Side-chain changes in a nanobody directed at a Treponema PIN domain

The site on this PIN domain-containing protein from Treponema posed a mixed chemical problem. Its helices and loops placed nonpolar side chains beside basic ones and beside backbone groups, so a binder had to cover greasy surface without stranding polar atoms. All structures and binding outcomes here were predicted by computation; none was measured.

Target: MNGNILDTNIIIHILKGDSIVAGEAKKAGLIYIPVIVLGELMFGAEKSNLKQSNKEKYLRFCLSYPLLDVTRDVAQKYGKLKNILQTNGDILPENDIWISAIAITNEMTIITKDKHFERIPDLRIIKL

Starting nanobody: EVQLVESGGGLVQAGGSLRLSCVASGIDIEESQMAWYRQPPGNERDWVATIFGDQTGYADSVKGRFTVSRDNAKNTLYLQMNSLEPEDTATYYCWDSEAMIWGQGTLVTVSS

Predicted complex (target, then binder):
Amino acid sequence: MNGNILDTNIIIHILKGDSIVAGEAKKAGLIYIPVIVLGELMFGAEKSNLKQSNKEKYLRFCLSYPLLDVTRDVAQKYGKLKNILQTNGDILPENDIWISAIAITNEMTIITKDKHFERIPDLRIIKL
Amino acid sequence: EVQLVESGGGLVQAGGSLRLSCVASGIDIEESQMAWYRQPPGNERDWVATIFGDQTGYADSVKGRFTVSRDNAKNTLYLQMNSLEPEDTATYYCWDSEAMIWGQGTLVTVSS
């Protein structure tokens, strides 16, 4: 399966009108959204002053692309990745490990500004 | 103004085929990720297929039976649906990621 996934920060940049980020995401090809990223956006909306408006905006953006779930295979990949990272002394946010497991399981590239993803073995990255 | 107009839906018996079209105006479909979605009666809208450039993706439920394609000269997105099953009954929508708009939909009914 070919494709690219967006992390949460990239989506926020696109929705705020960052044409450079939007252009780079478009150049990459097909876009998919991990369900974990949708969860992060929903949490951001709940924390905001415009809860309902932000929920609708984020949901519309995310649900317009194919949504990638946490499957049994993704969960197995997550366990292997977390053990490798702990053995190497690498500390990453839990959600980044889940997002990476989704990307690797689906053979997709992550588009991100976050250097943390570079610590994950076998992950293909377009770093903006 | 950007518009997407779906057509080609209808009543078909199980095992049959249909070809859906989505004619776009106000955008260049070559420049965006486009998709087909479907909404079965009383259910949420589900992703079916997507296309950008030469790359395509399909939901597991339609792989091997449906083919998404486009004709850039006609600014038209297609969905070839073969080996139709009653579970494929839905309103089918075309969608463009750049403009973030839906078409009005075209109804496909597959009878047993």
């Amino acid at each position: 399966m070919n494709g690219n996934i967006l992390d949460t920060n990239i989506i926020i940049h696109i929705l705020k009108g960052d044409s450079i980020v939007a252009g780079e995401a478009k150049k990459a090809g097909l876009i998919y959204i991990p369900v974990i990223v949708l969860g992060e956006l929903m949490f951001g909306a709940e924390k905001s002053n415009l809860k309902q408006s932000n929920k609708e905006k984020y949901l519309r953006f995310c649900l317009s692309y194919p949504l990638l779930d946490v499957t049994r295979d993704v969960a197995q990949k997550y366990g292997k990745l977390k053990n490798i990272l702990q053995t190497n002394g690498d500390i990453l946010p839990e959600n980044d490990i889940w997002i990476s497991a989704i990307a690797i399981t689906n053979e997709m590239t992550i588009i991100t500004k976050d250097k943390h993803f570079e610590r994950i073995p076998d992950l293909r990255i377009i770093k903006l | 103004e950007v518009q997407l107009v779906e057509s080609g839906g209808g009543l078909v018996q199980a095992g049959g085929s249909l070809r859906l079209s989505c004619v776009a105006s106000g955008i260049d479909i070559e420049e965006s990720q486009m998709a087909w979605y479907r909404q079965p009666p009383g259910n949420e809208r589900d992703w079916v297929a997507t296309i950008f450039g030469d790359q395509t993706g399909y939901a597991d439920s339609v792989k091997g039976r449906f083919t998404v394609s486009r004709d850039n000269a006609k600014n038209t997105l297609y969905l070839q649906m073969n080996s139709l099953e009653p579970e494929d009954t839905a309103t089918y929508y075309c969608w463009d990621s750049e403009a973030m708009i839906w078409g009005q939909g075209t109804l496909v009914t597959v009878s047993s």

Numbering is sequential along each chain, rather than by an antibody scheme. Changes were all in the binder, and each variant was made from, and compared with, the running best, initially the starting nanobody.

(1) Q55->W greatly reduced predicted binding. In CDR2, the glutamine had lain against target L30 and hydrogen-bonded to its backbone. With tryptophan, no reliable binding pose emerged, perhaps because a broad, rigid ring could not fit where a flexible chain had. The change was discarded.

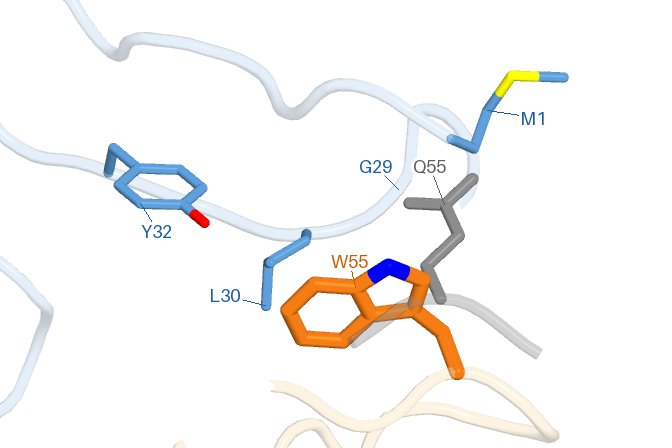
Q55->W near target G29, L30 and Y32, with the old side chain gray, the new one orange and target residues blue. Here and below, any dashes link polar atoms that lie close in one sampled model; only those that persist from model to model count as bonds in the text.

(2) With Q33->E + S97->D, the modelled interface deteriorated sharply, and neither change was kept. Q33 in CDR1 had nestled against target L30, I31 and Y65 and hydrogen-bonded to the I31 backbone, while S97 in CDR3 had rested on Y65. The variant could not be placed with confidence. Burying charge here may have been costly, but the pair did not reveal which change was responsible.

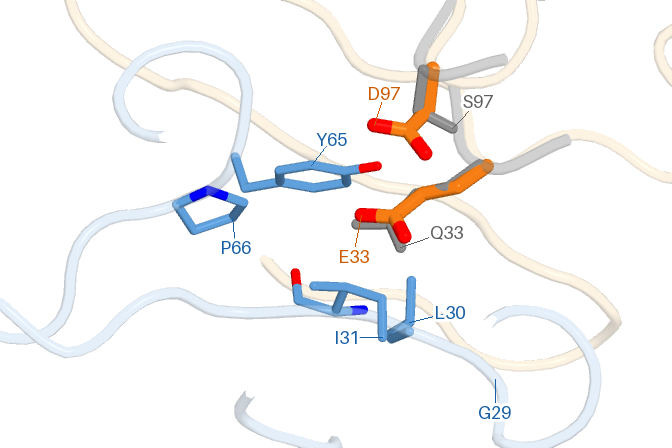
Q33->E + S97->D, overlaid on the earlier design's pose, with target L30, I31, Y65 and P66.

(3) S97->R also reduced predicted binding severely and was dropped. The serine's contact with target Y65 gave way to an uncertain pose. Arginine may have been too long for the space, or repelled by nearby target K26.

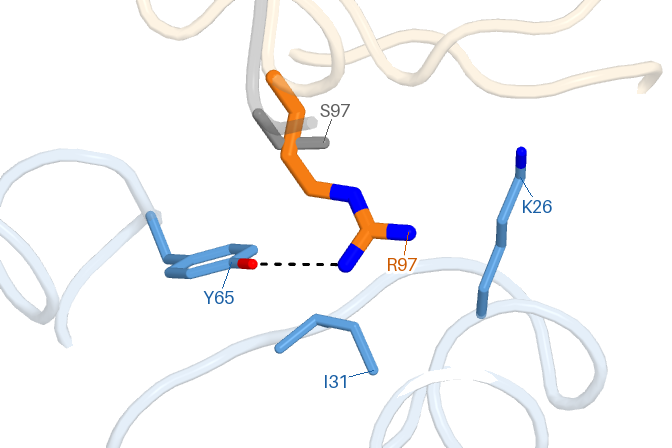
S97->R with target K26, I31 and Y65.

(4) T50->N left predicted binding essentially unchanged. This CDR2 position still touched target L30 but traded its P66 contact for a hydrogen bond to Y32. Binder W95 gained a bond to the target S64 backbone, while binder Q33 lost its packing on I31. Gains and losses apparently balanced, and threonine stayed.

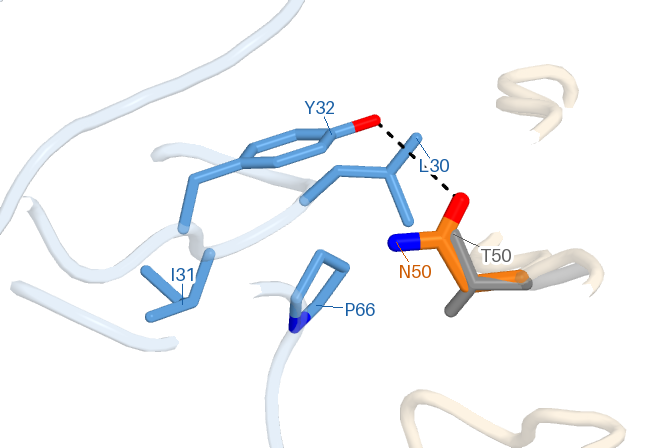
T50->N among target L30, I31, Y32 and P66.

(5) Q55->E improved predicted binding and became the running best. Glutamate covered target L30 and bonded to its backbone just as glutamine had, so the contacts did not explain the gain.

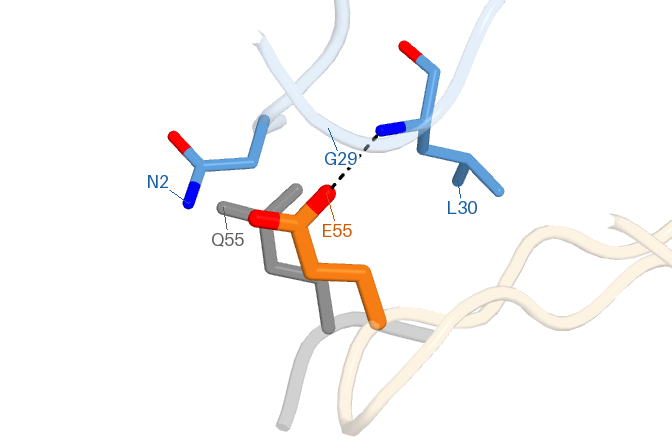
Q55->E beside target N2, G29 and L30.

(6) After G57->I, the modelled interface deteriorated badly and no dependable pose remained. The CDR2 glycine had only grazed target L30 and Y32. A branched side chain probably either crowded that gap or strained a backbone shape suited to glycine, which was retained.

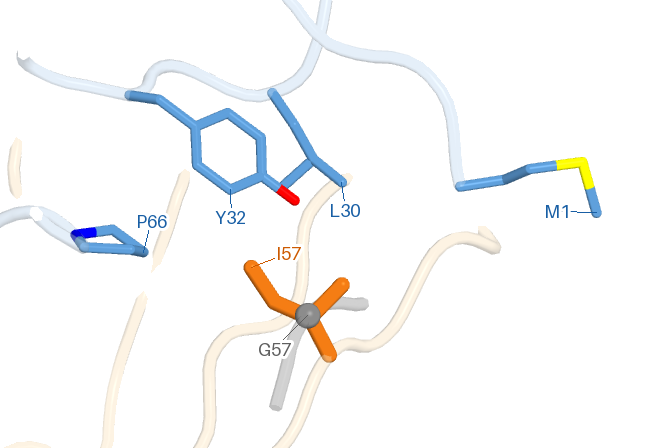
G57->I with target M1, L30, Y32 and P66.

(7) F52->K + S97->D improved the modelled interface, and both were carried forward. In CDR2, F52 had leaned on target K26, G29 and L30. Lysine kept the G29 and L30 packing and hydrogen-bonded to the backbone of A25, K26, A28 and G29. Its amine plausibly capped the carbonyls left free where the target helix ended, which a phenyl ring could not do. D97 packed against and hydrogen-bonded to target Y65, which serine had only brushed in the running best. Binder E31 exchanged a backbone hydrogen bond with target K26 for packing. Credit could not be divided, but tolerance of D97 here pointed toward E33 as the liability in variant 2.

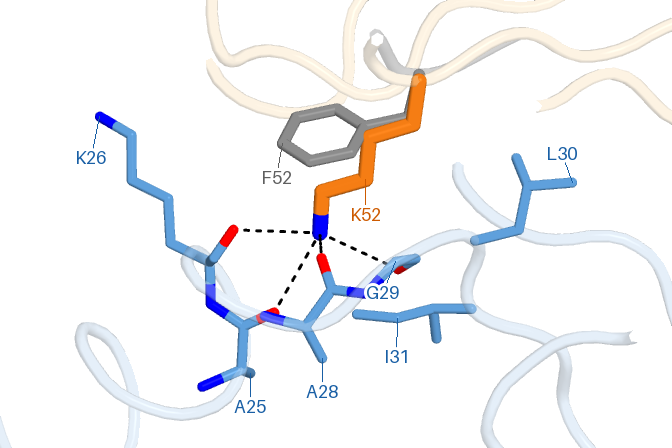
F52->K with target A25, K26, A28, G29 and L30.

(8) Predicted binding was much reduced by Q33->I + I101->W, which gave no trustworthy pose and was discarded. Isoleucine could not supply the side-chain hydrogen bond from Q33 to the target I31 backbone, and tryptophan added bulk in CDR3 where I101 had scarcely reached target R60. Either could have caused the loss, although this variant shared the removal of Q33 with variant 2.

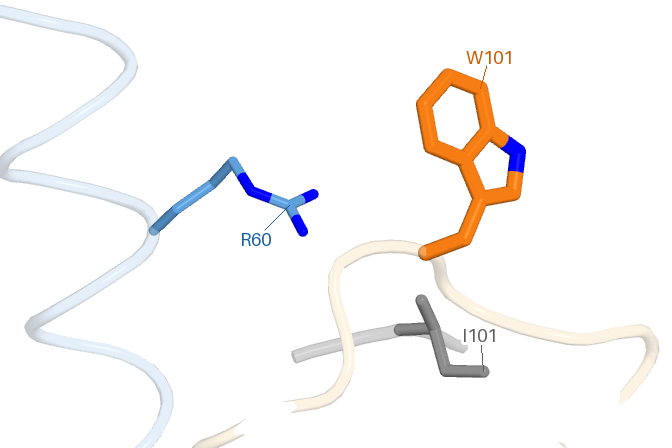
I101->W, overlaid on the earlier design's pose, near target R60.

(9) M100->F reduced predicted binding, so methionine stayed. The backbone hydrogen bond between this CDR3 residue and target R60 survived, but packing against R60 did not. A pliable methionine presumably followed the arginine's contour better than a flat ring.

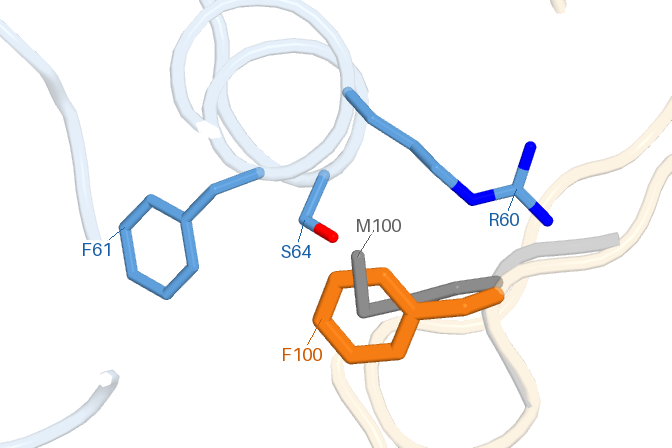
M100->F with target R60, F61 and S64.

(10) For E98->Q, predicted binding was about the same, and the running best stood. Neutralizing this CDR3 residue removed its salt bridge with target K26 and left it without a lasting contact; binder M100 also stopped packing on R60. The bridge seemed to contribute little, as is common when water competes for charged groups.

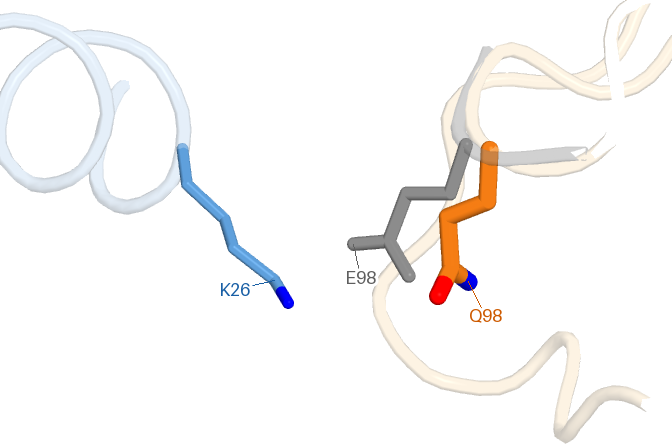
E98->Q and target K26.

(11) The modelled interface improved with A35->V, which joined the running best. Alanine at this CDR1 position had made no consistent contact, whereas valine lightly touched target L63, S64, Y65 and P66. Binder framework residue W47 gained a hydrogen bond to the target L67 backbone, although binder E31 lost its packing on K26 and D97 its bond to Y65. Valine may have filled a small void and settled the neighbouring framework against the target.

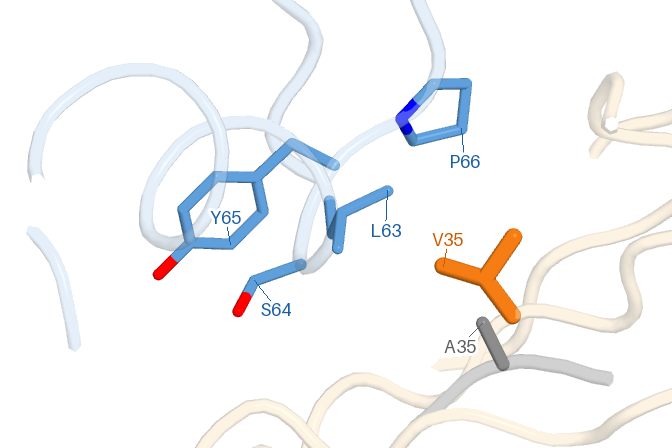
A35->V facing target L63, S64, Y65 and P66.

(12) Y58->N made no appreciable difference to predicted binding and was not adopted. The CDR2 tyrosine had no stable partner on the target, and asparagine made only glancing contact with target M1.

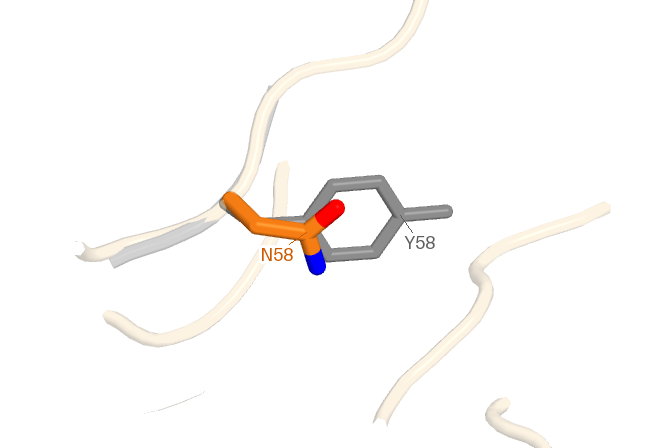
Y58->N, with no target residue close enough to draw.

(13) With E55->R, predicted binding was effectively unchanged, and glutamate stayed. Arginine lost the hydrogen bond to the target L30 backbone but lay along G29 and L30. Tolerance of the reversed charge suggested that neither that bond nor an acid was essential, provided the chain was flexible, unlike the tryptophan of variant 1.

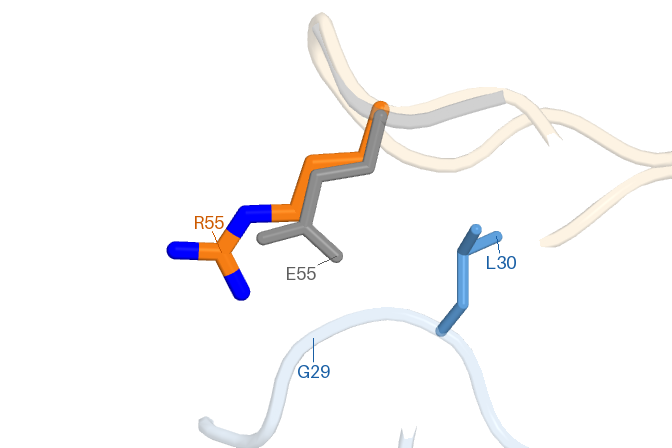
E55->R alongside target G29 and L30.

(14) Y58->F neither improved nor reduced predicted binding appreciably, and was set aside. Removing the hydroxyl cost no target contact, and the ring merely skimmed target M1.

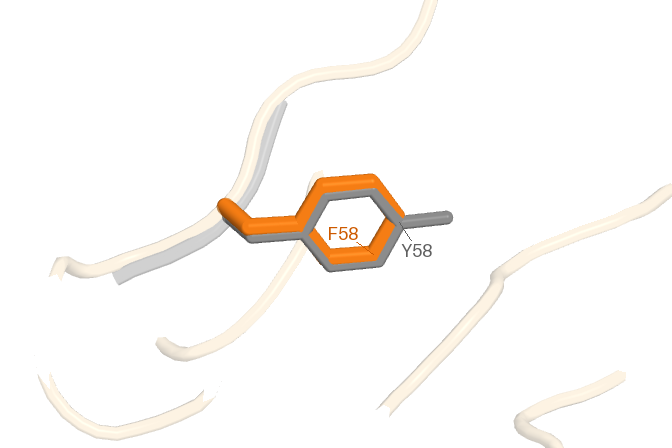
Y58->F, with no target residue within drawing range.

(15) Y58->I likewise left the modelled interface about as it was and was not kept. Neither residue engaged the target consistently. With polar, aromatic and aliphatic replacements all tolerated, the position appeared to lie outside the functional interface.

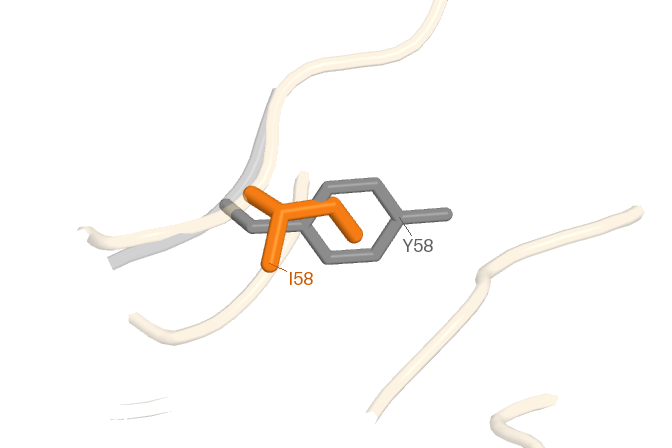
Y58->I, with no target residue near enough to show.

(16) Under Y58->L + D97->P, the modelled interface deteriorated, and both changes were dropped. L58 stayed clear of the target, and P97 touched target S64 and Y65 as aspartate had. Elsewhere, binder K52 lost its bonds to the A25 and A28 backbone, and binder Y37 its packing on L63. New contacts from binder T50 to target Y32 and binder W95 to the S64 backbone did not compensate. Given the tolerance at position 58, proline was the likelier cause, perhaps by constraining CDR3 and shifting the pose, but it was not tested alone.

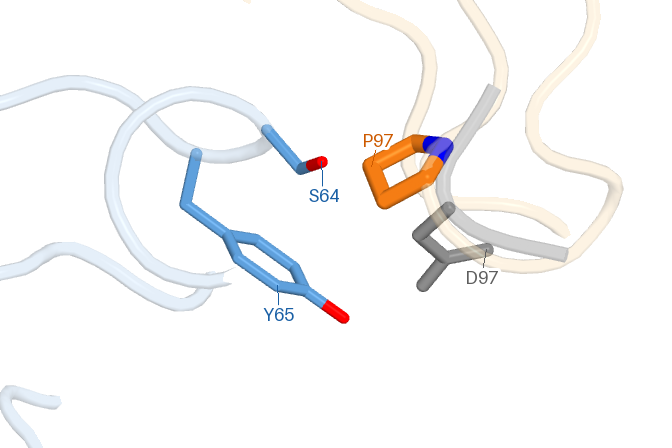
D97->P beside target S64 and Y65.

(17) W95->L caused a large reduction in predicted binding and was discarded. The CDR3 tryptophan had spanned target R60, L63 and S64 and hydrogen-bonded to S64. Leucine yielded no well-defined pose, probably because it offered neither the indole's breadth nor its donor group.

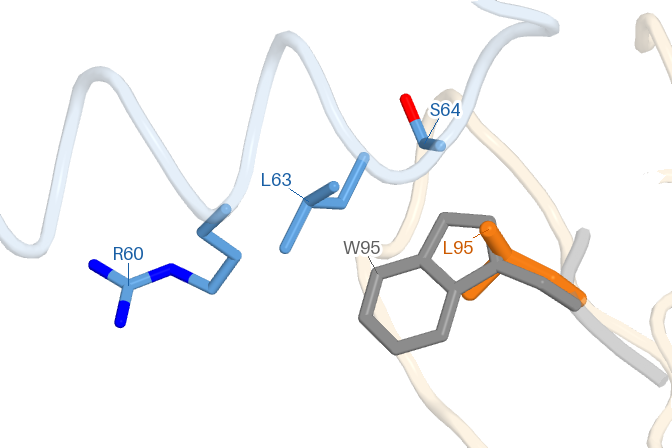
W95->L with target R60, L63 and S64.

The best design overall was variant 11, carrying A35->V + F52->K + Q55->E + S97->D. Its interface was modelled with confidence, and its predicted binding was greatly improved over the start.

Final nanobody: EVQLVESGGGLVQAGGSLRLSCVASGIDIEESQMVWYRQPPGNERDWVATIKGDETGYADSVKGRFTVSRDNAKNTLYLQMNSLEPEDTATYYCWDDEAMIWGQGTLVTVSS

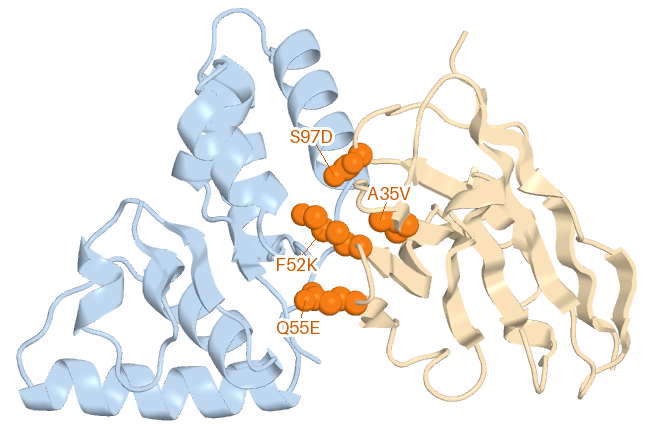
The whole final complex, with the target pale blue, the binder pale orange and side chains that differ from the start as orange spheres.

Taken together, the predictions favored a binder that covered nonpolar surface while satisfying the target's backbone. Around target A25 to I31, they favored a lysine donor at binder position 52, a flexible polar chain at 55 and glutamine at 33, although 33 and 52 were changed only in pairs. Along target R60 to L67, they favored tryptophan at 95, pliable methionine at 100, valine at 35 and a compact polar residue such as aspartate at 97. Binder framework residues supported this side, with Y37 and W102 on target L63 and W47 on P66 and the L67 backbone. Position 58 and the salt bridge from 98 mattered little, and 50 accepted asparagine. The predictions argued against large rings at 55 or 100, a branched side chain in place of G57, arginine and possibly proline at 97, and shrinking W95 to leucine.